# Tuning a nanobody against a phage tail assembly protein

The target was a phage tail assembly protein from Neisseriaceae, or possibly one domain of it.

Target sequence: MAKLKFQPNPTFKLLVSVPIAGQLEDEEVTFTVKYLTRKQLGEMVEKADESLYDYLCRSLKYLVVGWDLDVEFNEQNLDILLDNYPQIPERFKDKYLKEYLGNAEKN

The binder was a nanobody of 113 residues, with this starting sequence: QVQLQESGGGLVQAGGSLRLSCAASGNIFAFLSLGWYRQAPGKEREFVAAIGYSGKTYYADSVKGRFTISRDNAKNTVYLQMNSLKPEDTAVYYCASFFRTYWGQGTQVTVSS

Predicted starting complex, target first:
Amino acid sequence: MAKLKFQPNPTFKLLVSVPIAGQLEDEEVTFTVKYLTRKQLGEMVEKADESLYDYLCRSLKYLVVGWDLDVEFNEQNLDILLDNYPQIPERFKDKYLKEYLGNAEKN
Amino acid sequence: QVQLQESGGGLVQAGGSLRLSCAASGNIFAFLSLGWYRQAPGKEREFVAAIGYSGKTYYADSVKGRFTISRDNAKNTVYLQMNSLKPEDTAVYYCASFFRTYWGQGTQVTVSS
């Protein structure tokens, strides 16, 4: 049984499932994401002139530092991914928040 | 779960003032950052103002200089002070947590000319 680290790991893996048009089963991507403290998370604030989608995309781009896809992780390819799969930002947000709350269904 | 409860709405004459309150409770996300949104009849819900954990604020251009968002961390409450109200400010005002994940039920603000 591991002892609690005083400093949290700076990143963690986040599995996001993506519905695919014409396919019953979702496909998955694993992101490597920043761990933010409570105070840092509280600074992820909506700004004027943003849609919800833009706000979620901006937040995702700030948090994500890597992935398990077969293409290079960079900002250009991340923009392409989010345009190809516009469902990702909301699903990402939901999964990220669940990691902080400890999903009751996992217990 | 997170609960957000708005209060302070009502009827006011143009040029008048109102202060809205949003009391937050629940999990750790209840009071990290909060925003105010409004929806007039026949229009889409629009951003009004938001305040982060540190107190940094953001405003829609249509309310800058007239509205002030603030927070009282001891009471887990965010306020929207609305001055110099115009008929165009008439709407249901909603408070929401960051990412618009949790919403209050809304409070009606009506500004008569």

Residues are numbered sequentially along each chain, without an antibody numbering scheme. The site included a target loop from Met44 to Ser51, the helical stretches on either side (Arg38 to Glu43 and Leu52 to Ser59), and a later helical face bearing Lys93, Leu97, Tyr100 and Leu101. The loop offered several charged side chains, while the helices offered much of the hydrophobic surface. The nanobody met the site with its three binding loops, CDR1 to CDR3, and part of its framework.

All structures and outcomes here were predicted by computation rather than measured, and real binding may differ. Each variant was made from the running best, initially the starting design, and compared with it.

## 1. Arg100Tyr

Binder Arg100, in CDR3, formed a salt bridge with target Glu46 and lay against target Leu52. With tyrosine in its place, predicted binding was far weaker, and the replacement was dropped.

The nanobody could no longer be placed reliably on the target, so the new contacts were unknown. A neutral ring cannot reproduce arginine's charge pairing, which suggested that the salt bridge helped to anchor the complex.

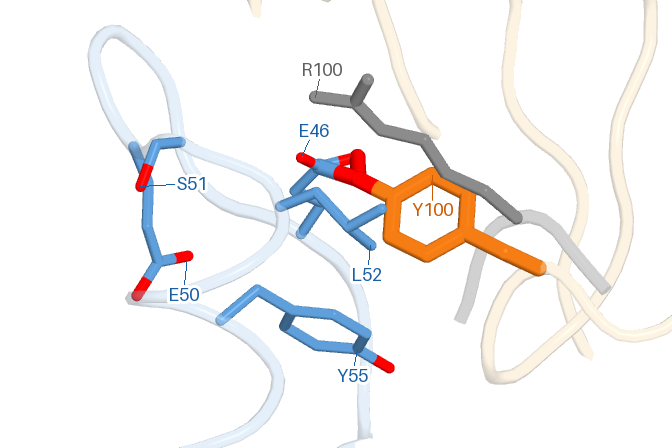
Arg100Tyr, with the old side chain in gray, the new one in orange, and target residues including Glu46 and Leu52 in blue. Here and below, any dashes link polar atoms that lie close in one sampled model; the text counts only contacts that most of the models share.

## 2. Tyr59Leu

Leucine replaced binder Tyr59, a CDR2 residue that only grazed target Ala48. Predicted binding was essentially unchanged, and the starting design remained the running best.

Leucine made the same glancing contact, although elsewhere binder Asn27 lost touch with target Leu101. A position so marginal to the interface probably had little to gain or lose from this exchange.

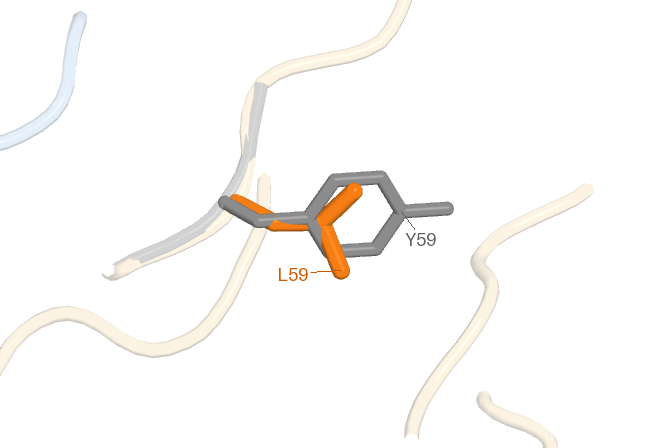
Tyr59Leu, with no target residue near enough to be drawn.

## 3. Thr101Lys

In CDR3, binder Thr101 lightly brushed target Lys93 and Leu97. The lysine variant ranked lower and was set aside.

The new side chain found no consistent partner, and two contacts disappeared: binder Asn27 with target Leu101, and binder Phe99 with target Met44. A positive charge may have been poorly suited to a spot between another lysine and a hydrophobic leucine.

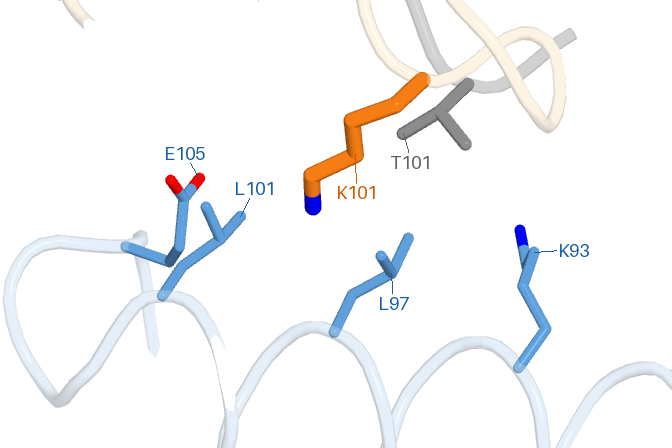
Thr101Lys beside target Lys93, Leu97, Leu101 and Glu105.

## 4. Phe99Val

Binder Phe99, also in CDR3, nestled among target Met44, Tyr55, Leu56, Ser59, Lys93 and Leu97, and its backbone hydrogen-bonded to Tyr55. Replacing it with valine reduced predicted binding, so phenylalanine stayed.

Valine reached only Tyr55, Leu56 and Lys93, and the backbone bond was gone. New hydrogen bonds elsewhere, from binder Ser33 to the target Met44 backbone and from binder Thr101 to target Lys93, did not compensate. The small side chain probably left a largely hydrophobic pocket underfilled.

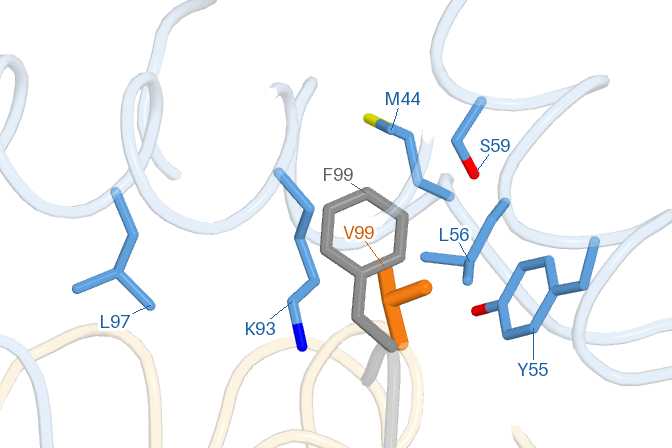
Phe99Val among target Met44, Tyr55, Leu56, Ser59, Lys93 and Leu97.

## 5. Ser54Gln

This replacement lengthened binder Ser54 in CDR2, which hydrogen-bonded to target Glu43 through both backbone and side chain. The variant ranked about level with the running best and was not carried forward.

Glutamine kept the backbone bond and rested against Glu43 in place of the side-chain bond. Because the backbone interaction did not require serine, this position may have had some freedom.

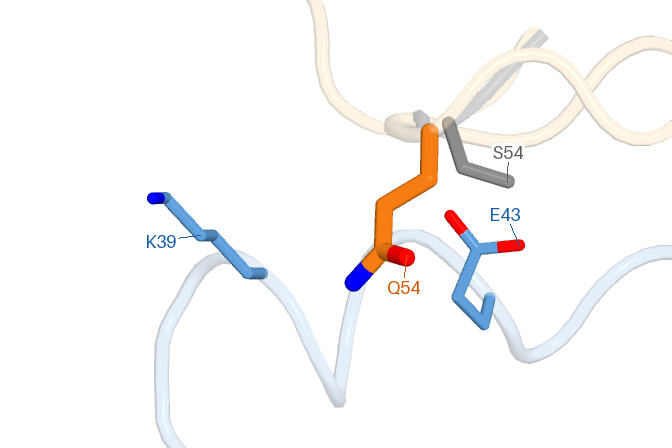
Ser54Gln near target Lys39 and Glu43.

## 6. Ser33Arg

Binder Ser33, in CDR1, sat just within reach of target Gly42, Met44 and Val45. Arginine here greatly reduced predicted binding and was discarded.

No trustworthy arrangement of the complex emerged. One plausible reading was that a long, charged side chain could not be accommodated so near the target loop. Faint contact does not necessarily mean spare room.

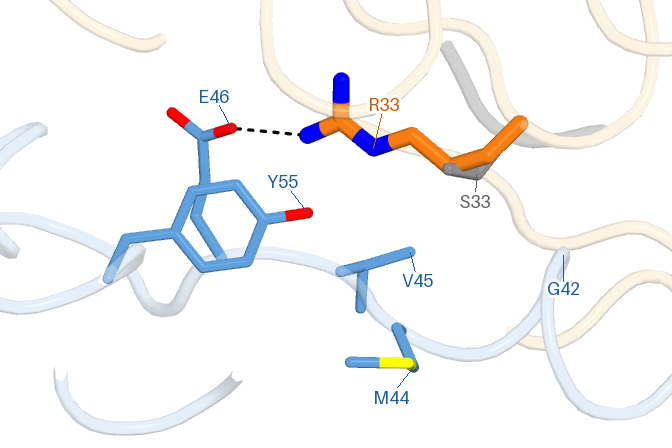
Ser33Arg with target Gly42, Met44, Val45, Glu46 and Tyr55.

## 7. Gly52Asp

Aspartate replaced binder Gly52, which lay in CDR2 and made slight contact with target Gly42, Glu43 and Val45. The variant ranked far lower, leaving the running best as it was.

Again the prediction failed to settle on a binding mode. Aspartate would have brought both extra bulk and a negative charge next to target Glu43, and either could have been responsible.

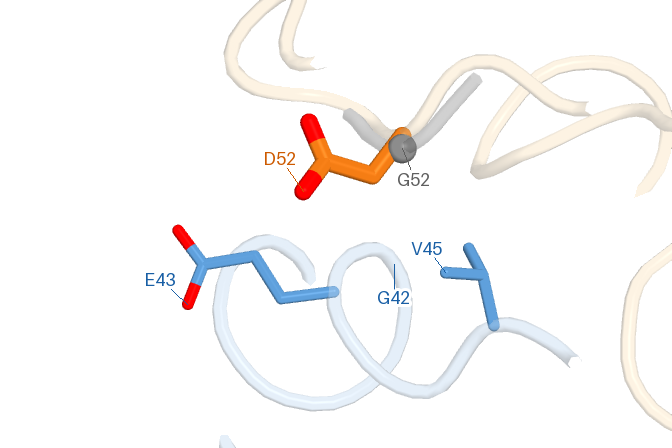
Gly52Asp beside target Gly42, Glu43 and Val45.

## 8. Ile28Met

Binder Ile28, in CDR1, leaned on target Tyr100. Methionine left predicted binding about the same and was not adopted.

The new residue merely skimmed target Arg38. Binder Thr101 gained a hydrogen bond to target Lys93, while several contacts lapsed, including the bond from the binder Phe99 backbone to target Tyr55. These shifts may have offset one another, and the original isoleucine contact appeared dispensable.

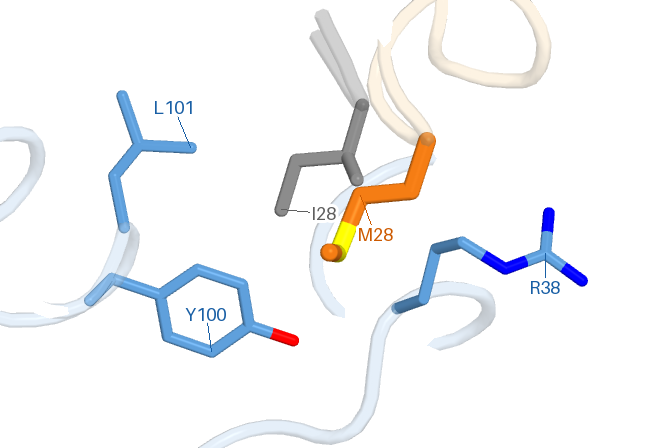
Ile28Met with target Arg38, Tyr100 and Leu101.

## 9. Phe29Met

The neighboring binder residue, Phe29, covered a hydrophobic patch of target Leu41, Leu97, Tyr100 and Leu101. With methionine there, the ranking hardly moved, and phenylalanine was retained.

Methionine held on to Leu97 and Leu101 only. Among the shifts elsewhere, binder Leu32 gained contact with target Gly42, and the binder Tyr53 backbone lost its hydrogen bond to target Glu43. A flexible nonpolar side chain apparently served this patch about as well as a ring.

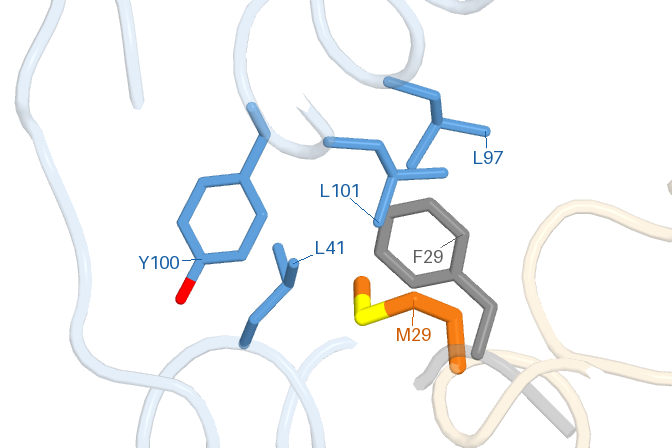
Phe29Met against target Leu41, Leu97, Tyr100 and Leu101.

## 10. Tyr58Asn

In CDR2, binder Tyr58 lay across Val45 and Lys47 of the target loop. Asparagine made predicted binding stronger, and this variant became the running best.

Asn58 formed a hydrogen bond to the backbone of target Glu46, although the binder Tyr53 backbone lost its bond to target Glu43. Loops often leave backbone groups available for pairing, and a short amide probably matched this one better than a bulky ring did.

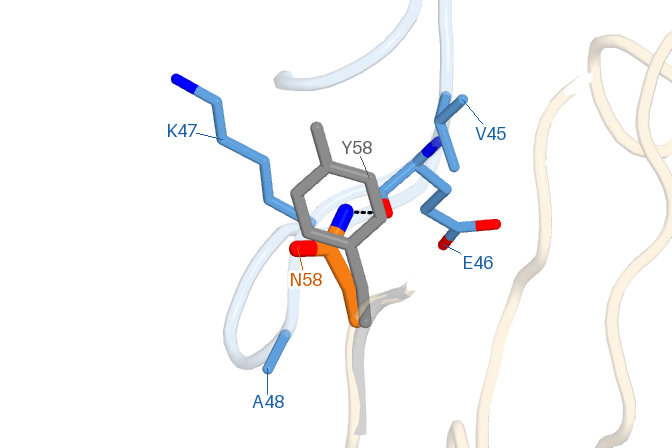
Tyr58Asn alongside target Val45, Glu46, Lys47 and Ala48.

## 11. Gly52Phe

With Asn58 in place, binder Gly52 only grazed target Gly42 and Val45. Introducing phenylalanine made predicted binding much weaker, and the variant was rejected.

The ring did contact target Val45 and Glu46. However, binder Tyr53 lost both its packing and its backbone-to-backbone hydrogen bond with target Gly42, and binder Phe47 parted from target Lys47. The ring seemed to have made its own contacts by wedging the surrounding interface apart.

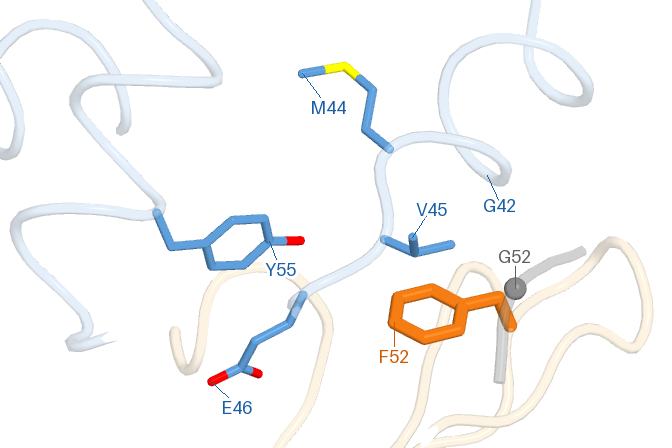
Gly52Phe with target Gly42, Met44, Val45, Glu46 and Tyr55.

## 12. Gly52Ser

The same binder glycine, still lightly touching target Gly42 and Val45, was next replaced with serine. Predicted binding improved, and the running best now carried Gly52Ser/Tyr58Asn.

Ser52 hydrogen-bonded to target Glu43 and fitted against both Glu43 and Val45. Binder Ser33 also gained a hydrogen bond to the target Met44 backbone and contact with Val45. Serine was probably small enough to fit while offering the glutamate a neutral hydrogen-bond donor, a combination that neither aspartate nor phenylalanine supplied.

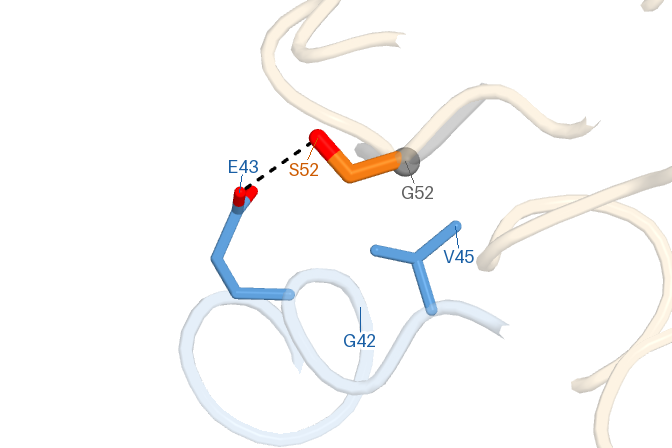
Gly52Ser beside target Gly42, Glu43 and Val45.

## 13. Phe99Thr

In this running best, binder Phe99 contacted target Met44, Tyr55, Leu56, Ser59 and Lys93. The threonine variant ranked far lower and was not kept.

Like valine, threonine reached only Tyr55, Leu56 and Lys93, and binder Thr101 again gained a bond to target Lys93. Both results pointed to a need for bulk in this pocket. Threonine's hydroxyl may have added a cost of burial, although the two variants were made in different backgrounds.

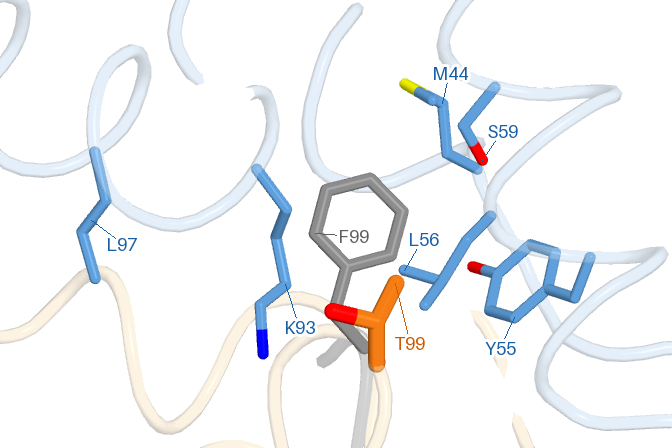
Phe99Thr among target Met44, Tyr55, Leu56, Ser59, Lys93 and Leu97.

## 14. Tyr53Leu

Binder Tyr53, in CDR2, hydrogen-bonded to target Arg38, rested on Lys39 and Gly42, and shared a backbone-to-backbone bond with Gly42. Leucine ranked higher and joined Ser52 and Asn58 in the running best.

Leu53 preserved both interactions with Gly42 but gave up Arg38 and Lys39, and binder Leu32 also lost contact with target Arg38. The contacts alone did not explain the gain. A more compact side chain may simply have sat more comfortably on the helix surface that glycine left exposed.

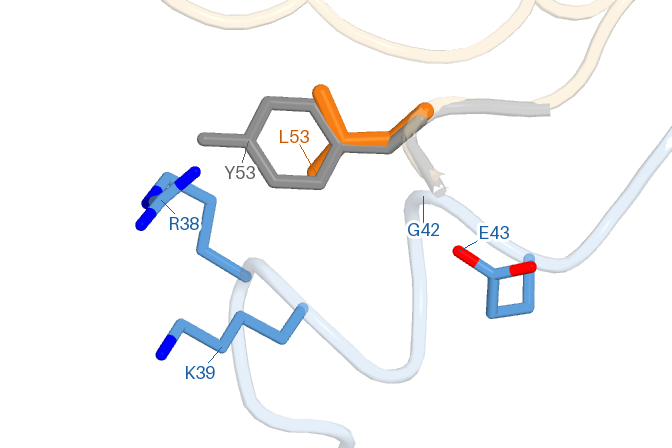
Tyr53Leu near target Arg38, Lys39, Gly42 and Glu43.

## 15. Ser52Ile

Isoleucine replaced binder Ser52, which hydrogen-bonded to target Glu43 and touched both Glu43 and Val45. Predicted binding was sharply reduced, so serine remained.

Isoleucine touched the same residues but could not make the hydrogen bond. Binder Ser33 lost its hold on target Met44 and Val45, and binder Phe47 lost target Lys47. As with phenylalanine here, extra bulk probably displaced neighboring contacts, this time on top of losing a polar interaction.

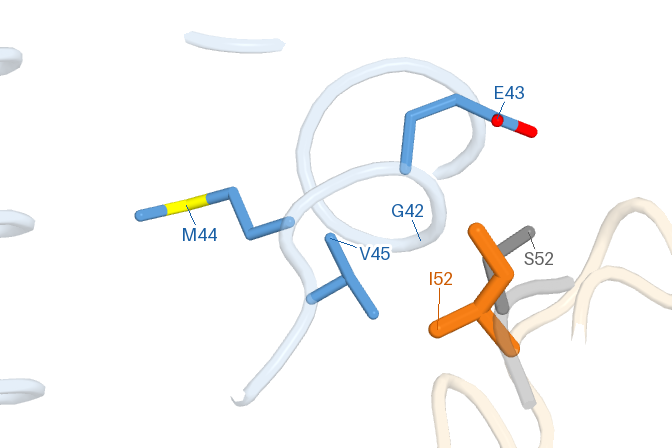
Ser52Ile with target Gly42, Glu43, Met44 and Val45.

## 16. Ser33Tyr

Binder Ser33 was by now hydrogen-bonded to the backbone of target Met44 and lay against Val45. Predicted binding was weaker with tyrosine, and the running best stood.

Tyr33 contacted target Gly42, Met44 and Val45 and hydrogen-bonded to Tyr55. Yet the bond to the Met44 backbone vanished, binder Phe47 and Asn58 both lost target Lys47, and binder Phe98 lost target Met44. Together with the arginine result, this suggested that a large side chain here interfered with the seating of the target loop.

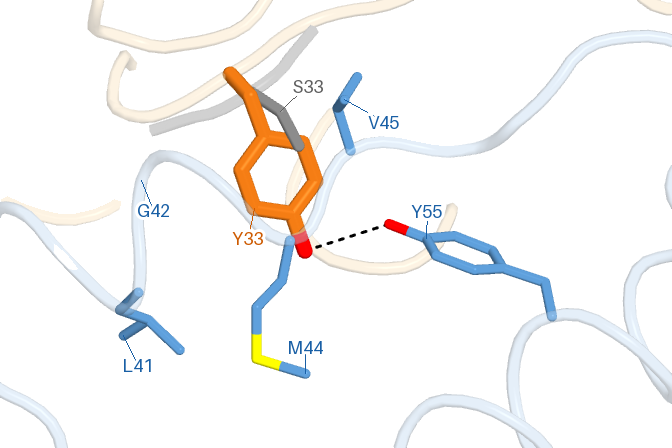
Ser33Tyr among target Leu41, Gly42, Met44, Val45 and Tyr55.

## 17. Phe29Met

This replacement recurred in the updated background, where binder Phe29 touched target Leu97, Tyr100 and Leu101. Predicted binding was effectively unchanged, and methionine was not carried forward.

It again kept Leu97 and Leu101 while losing Tyr100. The agreement between two backgrounds suggested that covering the two leucines was enough at this position.

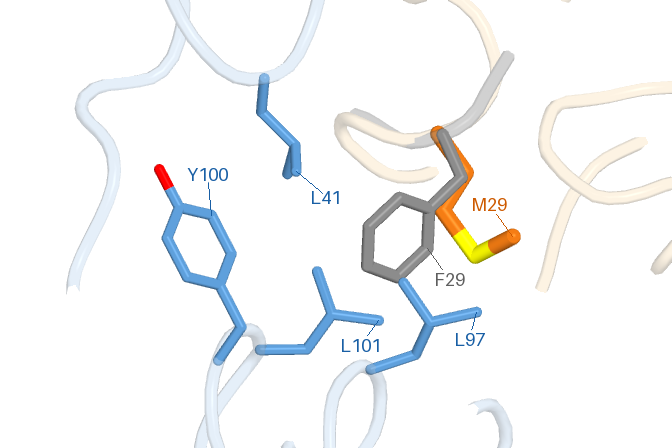
Phe29Met with target Leu41, Leu97, Tyr100 and Leu101.

## The final design and what the target wants

The best design overall was Gly52Ser/Tyr53Leu/Tyr58Asn, with all three replacements in CDR2. It ranked far higher than the start, and its interface was predicted with confidence.

Final sequence: QVQLQESGGGLVQAGGSLRLSCAASGNIFAFLSLGWYRQAPGKEREFVAAISLSGKTNYADSVKGRFTISRDNAKNTVYLQMNSLKPEDTAVYYCASFFRTYWGQGTQVTVSS

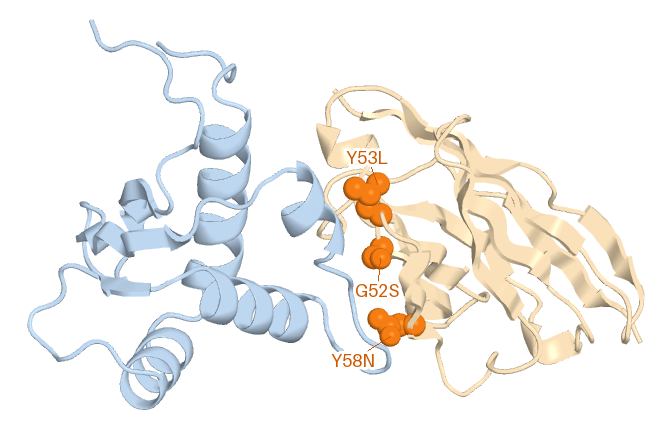
The final complex, with the target in pale blue, the binder in pale orange, and the side chains of Gly52Ser/Tyr53Leu/Tyr58Asn as orange spheres.

The predictions favored two anchors in CDR3. One was a large hydrophobic ring at binder position 99, filling the pocket lined by target Tyr55, Leu56, Ser59, Lys93 and Leu97. The other was arginine at binder position 100, paired with target Glu46, which the binder's framework residues Tyr37 and Phe47 also contacted.

Along target Gly42 to Lys47, they favored compact side chains and hydrogen bonds, many of them to the target backbone. Binder Ser33 paired with target Met44, binder Ser52 with target Glu43, and binder Asn58 with target Glu46, while binder Leu53 covered target Gly42. In the final model, Glu43 also received hydrogen bonds from binder Ser54 and a salt bridge from binder Lys56. Binder positions 28, 29, 54 and 59 tolerated the replacements tried, with no clear gain.

The changes to avoid, according to the predictions, were shrinking binder residue 99, trading the arginine at 100 for a neutral ring, placing lysine at 101, putting an acid at 52, and adding large side chains at 33 or 52. Beside this target's loop, predicted binding was strongest with small polar residues that made a hydrogen bond and left their neighbors' contacts largely intact.